The target is an ABM domain-containing protein from Pleosporales.

Target sequence: MPSKPGAIVTVLYRRTSDLTFNAAYYLSTHIPLFTEKWTPHGLLGATLCEATADSEFAYTVVTEWKDAEGFSTAMKDEQESKIIMNDVPNFTSGAPIFVVGKILSKNTAEKI

Starting binder sequence: MPREEWRELLESIRELMALLDDPEGREEARRRYRERMARYRSSPELAQYAEALEVAYRQVLGE

In silico complex, binder last:
Amino acid sequence: MPSKPGAIVTVLYRRTSDLTFNAAYYLSTHIPLFTEKWTPHGLLGATLCEATADSEFAYTVVTEWKDAEGFSTAMKDEQESKIIMNDVPNFTSGAPIFVVGKILSKNTAEKI
Amino acid sequence: MPREEWRELLESIRELMALLDDPEGREEARRRYRERMARYRSSPELAQYAEALEVAYRQVLGE
Repeated sequence: MPSKPGAIVTVLYRRTSDLTFNAAYYLSTHIPLFTEKWTPHGLLGATLCEATADSEFAYTVVTEWKDAEGFSTAMKDEQESKIIMNDVPNFTSGAPIFVVGKILSKNTAEKI
Repeated sequence: MPREEWRELLESIRELMALLDDPEGREEARRRYRERMARYRSSPELAQYAEALEVAYRQVLGE
């Protein structure tokens, strides 16, 4: 069974003077919530990053998926999407910008 | 920030994606996108929603 990602969906939160983002809640509550619902659709992992201070984005989330079609299926599921969407205002005031990328190539230095 | 605008943005993205399952859904998706964008662009408070919706729309429709 392939466990290598075929797609990356990057979520970006633009740095604005009024952005709020509760990283502790994201890690403790939001990640487990969407992991449960999206793993059956091919979600392989998620990484939350606080961007450097000079970036126009304050927070980014890199999600890895078996393929982009799994992400599309997950987003189209009305019941699951409502559960996950209803949680977003609990951790941020920002509108998520997402970019779906099919992986064309991955060049990895030695990694554990 | 209004929670209702959050739900509307994400539901709009889901609806756009669902319309593409219908071979004739592309024009309806464009119509809904234009209507929603007009609302988001009418107010500075909604500008971030316009950006998010535009990025999603272009990826979903390949435009």

Every structure and binding outcome described here is computed, not measured.

What does M17R/Q48V do to binding? It is predicted to weaken it, so the starting design remains the current lead. In the binder's first helix, Met17 rests against target Ser72, Met75 and Lys76, while Gln48 in its third helix hydrogen-bonds to the backbone of target Ala95. Arginine may repel Lys76, and valine cannot make that bond, but the variant has no reliable pose to confirm either explanation.

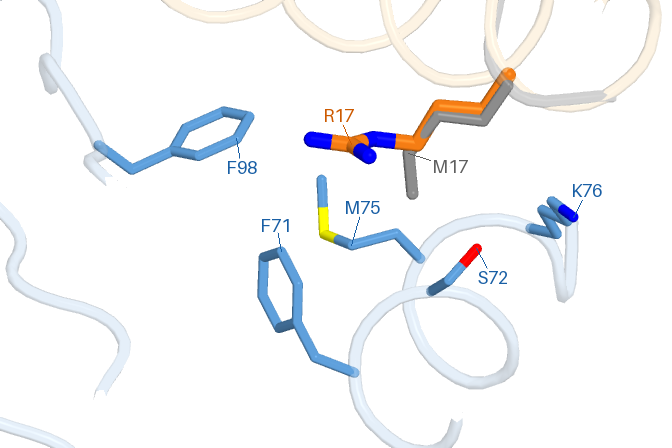
M17R near target Ser72, Met75 and Lys76, overlaid on the earlier pose, with the old side chain gray, the new one orange and target residues blue. Each close-up shows one of several predicted models, with close polar atoms joined by dashes; the text follows the consensus of the predictions, so the two can differ.

If the R3E/L9R variant were made, would it lose grip on the target? Yes, its modelled grip loosens, and its placement becomes uncertain. Binder Arg3 lies against target Pro89 and hydrogen-bonds to Asn90, while binder Leu9 grazes target Ala95. Reversing one charge and adding another beside these nonpolar residues could each be costly.

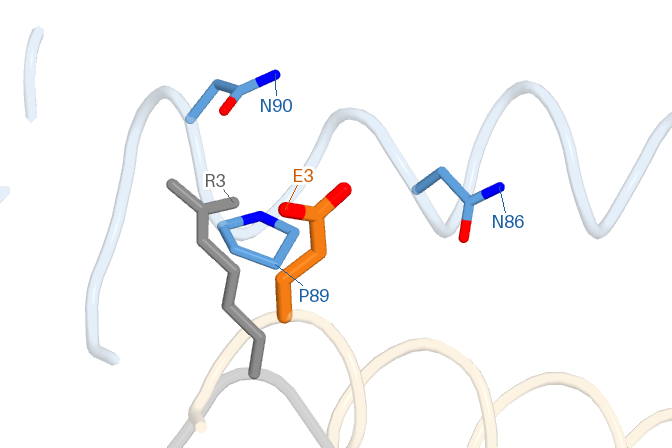
R3E overlaid on the earlier pose, near target Asn86, Pro89 and Asn90.

Does R7L strengthen or weaken the complex? Neither, by prediction, and it is not kept. The binder's arginine only brushes target Asn86. Leucine settles against that residue, but the added contact seems to count for little here.

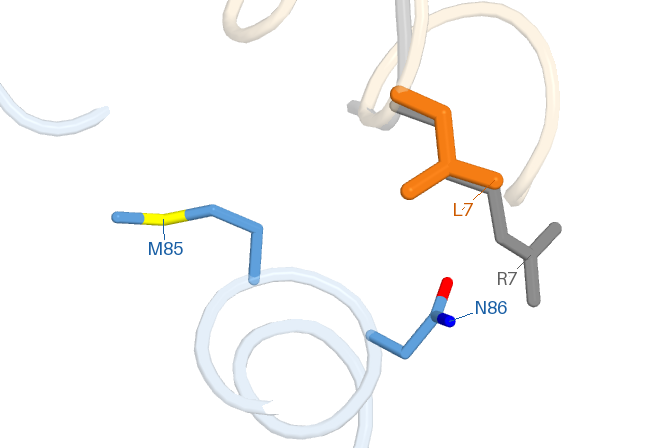
R7L beside target Met85 and Asn86.

How does R14K/E51D alter the way the binder recognises the target? Predicted recognition worsens, with no dependable pose. Binder Arg14 lies along target Lys76 and Glu78, and binder Glu51 touches target Ile97 and forms a salt bridge with the target's own Arg14. Both mutations preserve charge, so reach or shape probably matters at one or both positions.

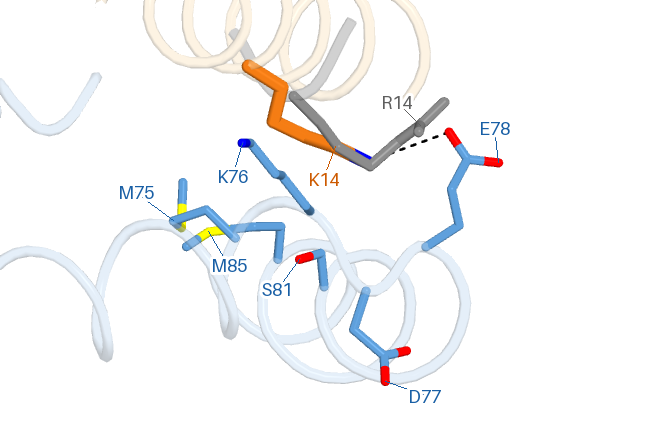
R14K near target Lys76, Glu78 and Ser81.

Would I13M disrupt binding? No, computed binding looks undisturbed, and the current lead stays. Like the binder's isoleucine, methionine meets target Phe98, suggesting that this aromatic ring accepts either hydrophobic partner.

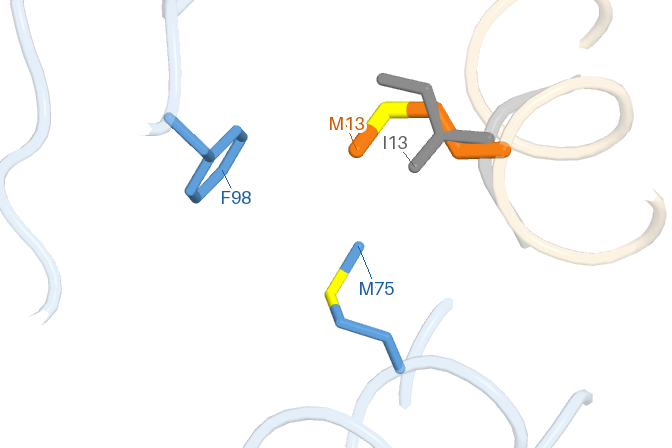
I13M beside target Met75 and Phe98.

What does L10M/A52P do to binding? Nothing notable is predicted, and the pair is set aside. Binder Met10 keeps leucine's contact with target Met85, and Pro52 in the third helix presses on target Ala95 and Ile97, which alanine hardly reaches. Losses elsewhere, including binder Gln48's hydrogen bond, may offset the gains.

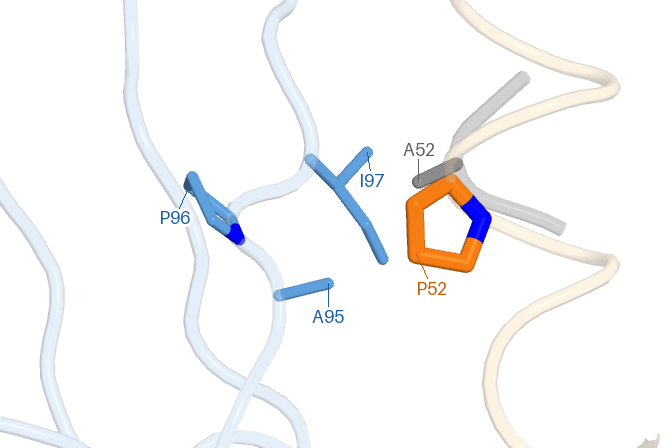
A52P beside target Ala95, Pro96 and Ile97.

Would the R26K/S42A variant lose grip on the target? No, its expected grip stays the same, and neither mutation is retained. Both positions lie in the binder's second helix and make no lasting target contact before or after, which probably explains the indifference.

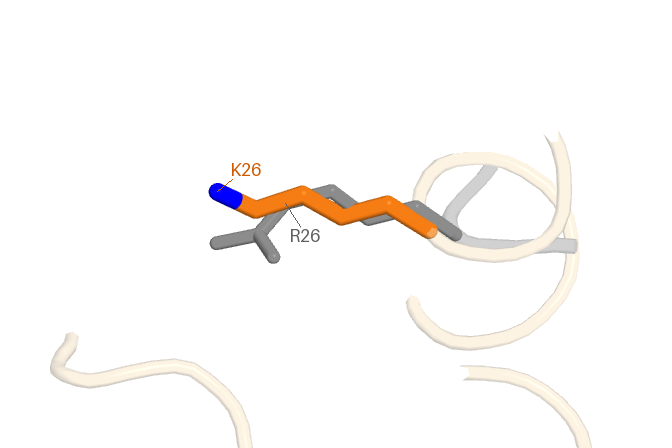
R26K, with no target residue close enough to draw.

Does L10K/Q59L strengthen or weaken the complex? It weakens the predicted complex, leaving no trustworthy pose. Binder Gln59 hydrogen-bonds to the backbone of target Phe98 and Val100, which a leucine side chain cannot do. Lysine also puts a charge where binder Leu10 meets target Met85, so either mutation could be responsible.

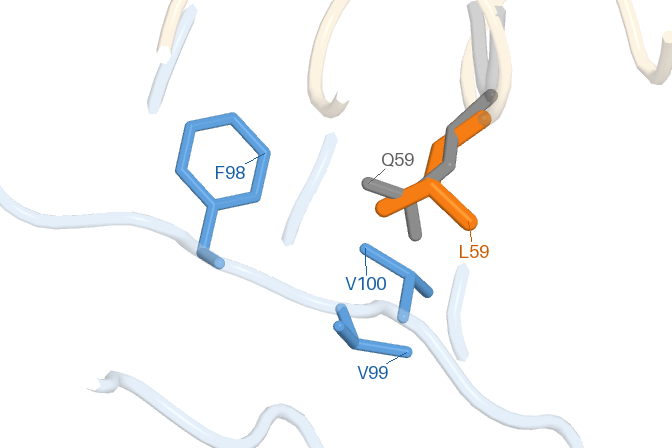
Q59L overlaid on the earlier pose, near target Phe98, Val99 and Val100.

How does A18Y alter recognition? Modelled recognition is unchanged, so alanine stays. Binder Ala18 has no steady partner, whereas tyrosine leans on target Lys76 and hydrogen-bonds to its backbone. Binder Trp6 meanwhile trades contacts with target Gly94 and Ala95 for Met85, so the interface may be rearranging more than gaining.

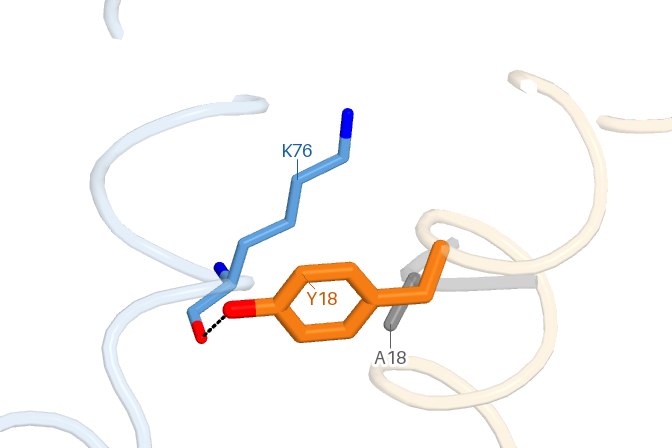
A18Y beside target Lys76.

Would L10N/V55I disrupt binding? No, predicted binding holds, though without a gain worth keeping. Binder Asn10 still touches target Met85, and Ile55, like valine, meets target Ile97. In this design, position 10 apparently tolerates a small, neutral polar residue.

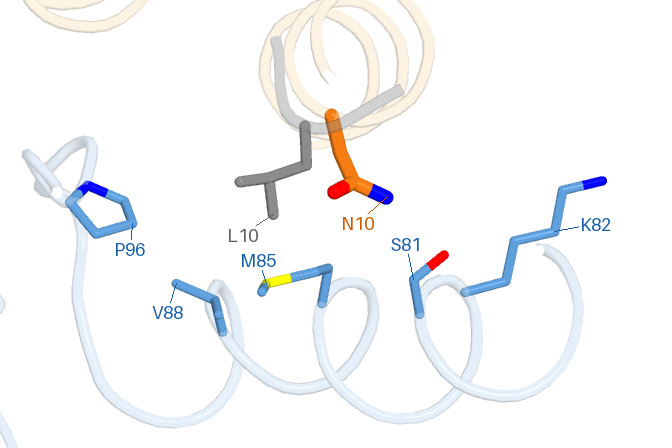
L10N near target Met85, Val88 and Pro96.

What does L10I/Q59E do to binding? It is expected to weaken it, and the binder cannot be placed with confidence. Glutamate lacks the hydrogen-bond donor that binder Gln59 offers the target strand, while isoleucine may fit differently against target Met85. Both replacements of Gln59 fare worse, which hints that its amide matters, although each comes with a mutation of Leu10.

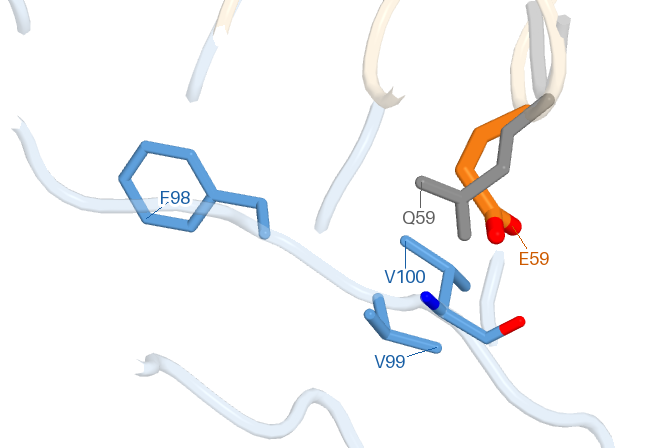
Q59E near target Phe98, Val99 and Val100.

If the W6F/L10P variant were made, would it lose grip? Yes, its computed grip loosens, and no convincing pose emerges. Binder Trp6 spreads across target Val88, Pro89 and the loop from Ser93 to Pro96, and Leu10 touches target Met85. Phenylalanine offers a smaller ring, and proline tends to break helices, but this step cannot separate their effects.

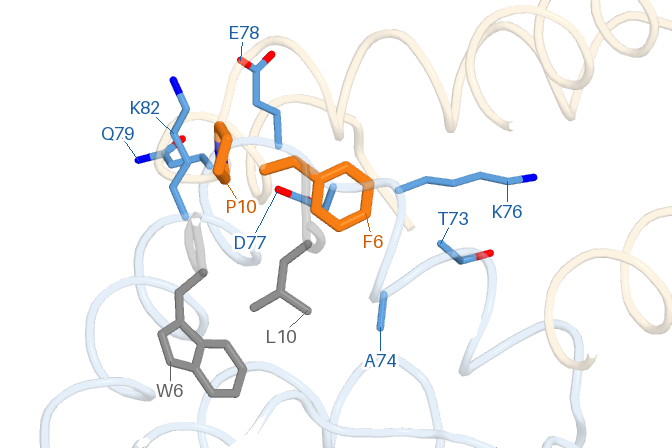
W6F/L10P overlaid on the earlier pose, with target Lys76, Glu78 and Lys82 among the residues drawn.

Does E11R strengthen or weaken the complex? The prediction is neither, and the current lead stands. Binder Glu11 only skims target Lys82, and arginine finds no stable partner, so the charge reversal probably has little to disturb.

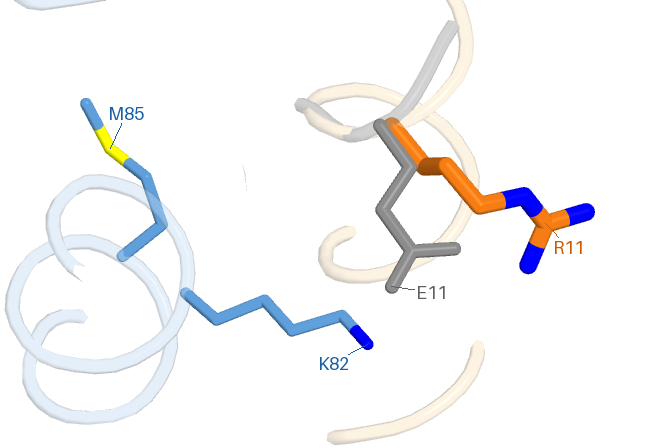
E11R near target Lys82 and Met85.

How does W6F alone alter recognition? Predicted recognition improves greatly, and this variant becomes the current lead. Binder Phe6 keeps target Val88, Pro89 and Gly94 but gives up Ser93, Ala95 and Pro96. Binder Leu9 now reaches target Ala95, and Leu10 gains target Val88 and Pro89. The smaller ring seems to let its neighbours settle onto this nonpolar patch. That also points to proline as the trouble in W6F/L10P.

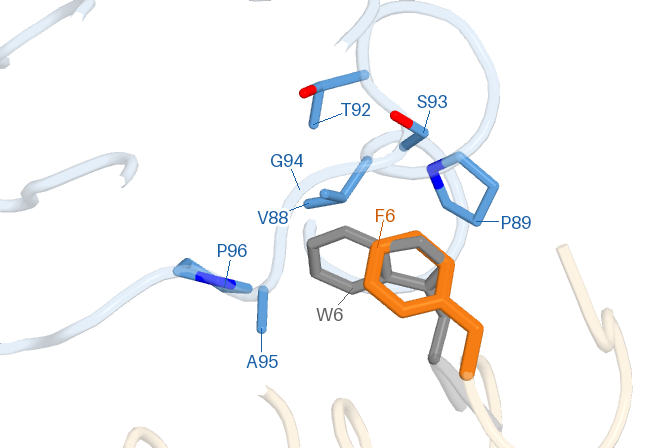
W6F beside target Val88, Pro89 and the loop from Thr92 to Pro96.

Would F6V/I13F disrupt binding? Yes, modelled binding suffers badly, and the pair is dropped. Binder Val6 retains only target Pro89, while position 13 swaps target Phe98 for Met75. The pose shifts, and binder Leu9 and Leu10 lose their newly gained contacts. Valine may be too small for the patch, or the bulkier Phe13 may displace the helix.

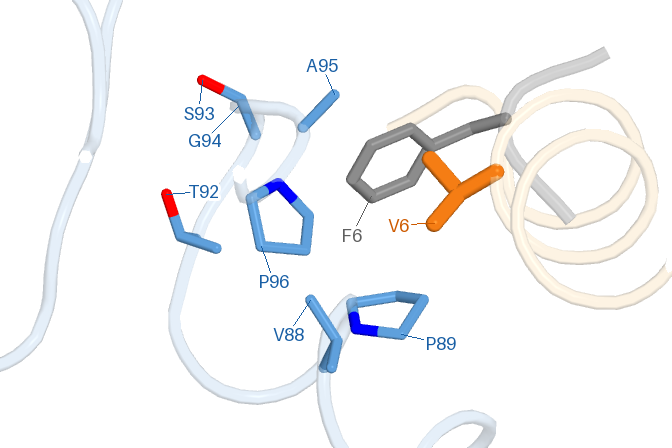
F6V near target Val88, Pro89 and Gly94.

What does R7L/R32K do to binding? It is predicted to strengthen it, and both mutations join W6F in the current lead. Binder Arg7 has no steady contact, whereas leucine nestles against target Asn86 and Pro89. Position 32, in the second helix, stays off the interface. Leucine is the likelier contributor, though it is not isolated here. Earlier, alongside Trp6, it reaches only Asn86 and brings no gain, so its value may depend on Phe6.

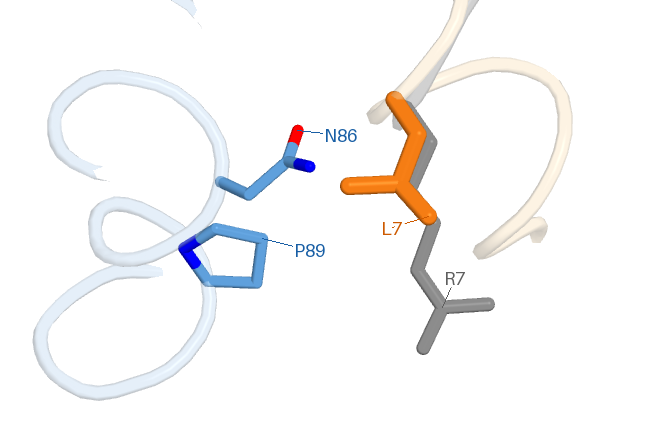
R7L beside target Asn86 and Pro89.

Would the D21S/L61M variant lose grip? No, its predicted grip tightens, making it the current lead. Binder Asp21, which pairs with target Lys76 in the starting design, by now sits against the like-charged target Glu69. Serine removes that apparent repulsion and hydrogen-bonds to target Ser72, while binder Met17 gains target Phe98 and Val100. Position 61 has no steady target contact either way, so serine is the more plausible cause, though the two are only tested together.

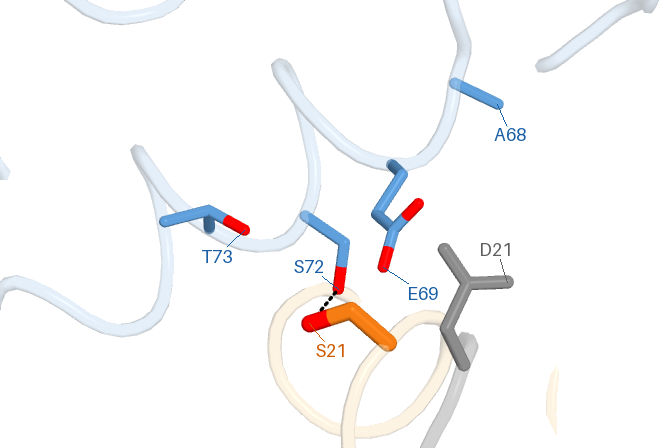
D21S near target Glu69, Ser72 and Thr73.

Does L7M/L10Y strengthen or weaken the complex? It weakens it in the prediction, and both leucines stay. Binder Met7 trades target Asn86 for Met85. Binder Tyr10 hydrogen-bonds to the backbone of target Gly94 but loses Pro89, and binder Glu11 and Arg14 both part from target Lys82. The larger ring may unseat the helix, although methionine could share the blame.

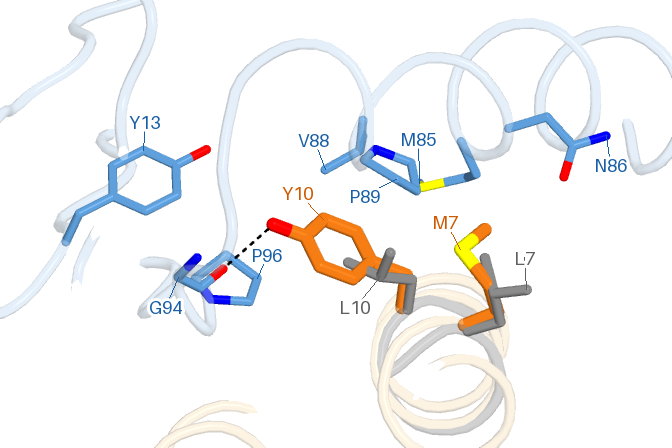
L7M/L10Y near target Met85, Asn86, Val88, Pro89 and Gly94.

The best design overall carries W6F/R7L/D21S/R32K/L61M. It has a confidently modelled interface and is predicted to bind far better than the starting design.

Final binder sequence: MPREEFLELLESIRELMALLSDPEGREEARRKYRERMARYRSSPELAQYAEALEVAYRQVMGE

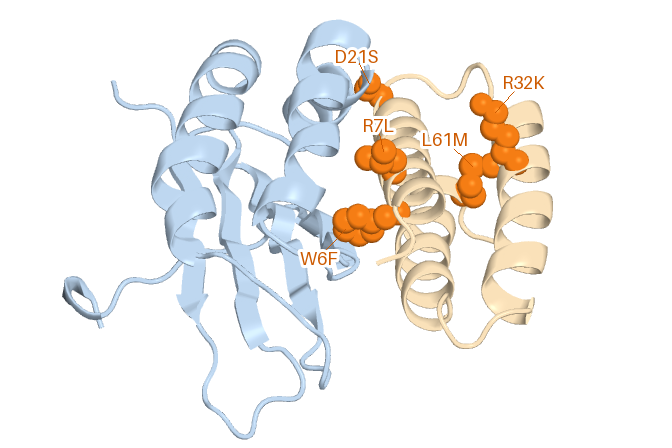
The final complex, with the target pale blue, the binder pale orange and side chains that differ from the start as orange spheres.

The predictions favor a binder whose first helix covers target Met85, Val88, Pro89 and the Gly94 to Pro96 loop with well-fitted hydrophobic side chains. That means phenylalanine rather than tryptophan at binder position 6, with leucines at 7, 9 and 10. Further along, binder Ile13 and Met17 supply nonpolar partners for target Phe98, and a small, neutral hydrogen-bonding residue at 21 suits target Ser72 and the nearby Glu69.

They also favor keeping binder Arg14 against target Met75 and Glu78, Glu51 paired with target Arg14, and Gln59's amide on the backbone of target Phe98 and Val100. The features to avoid, inferred mostly from paired mutations, are proline or tyrosine at binder position 10, a side chain as small as valine at 6, new charges against the nonpolar patches, and an acidic residue beside target Glu69.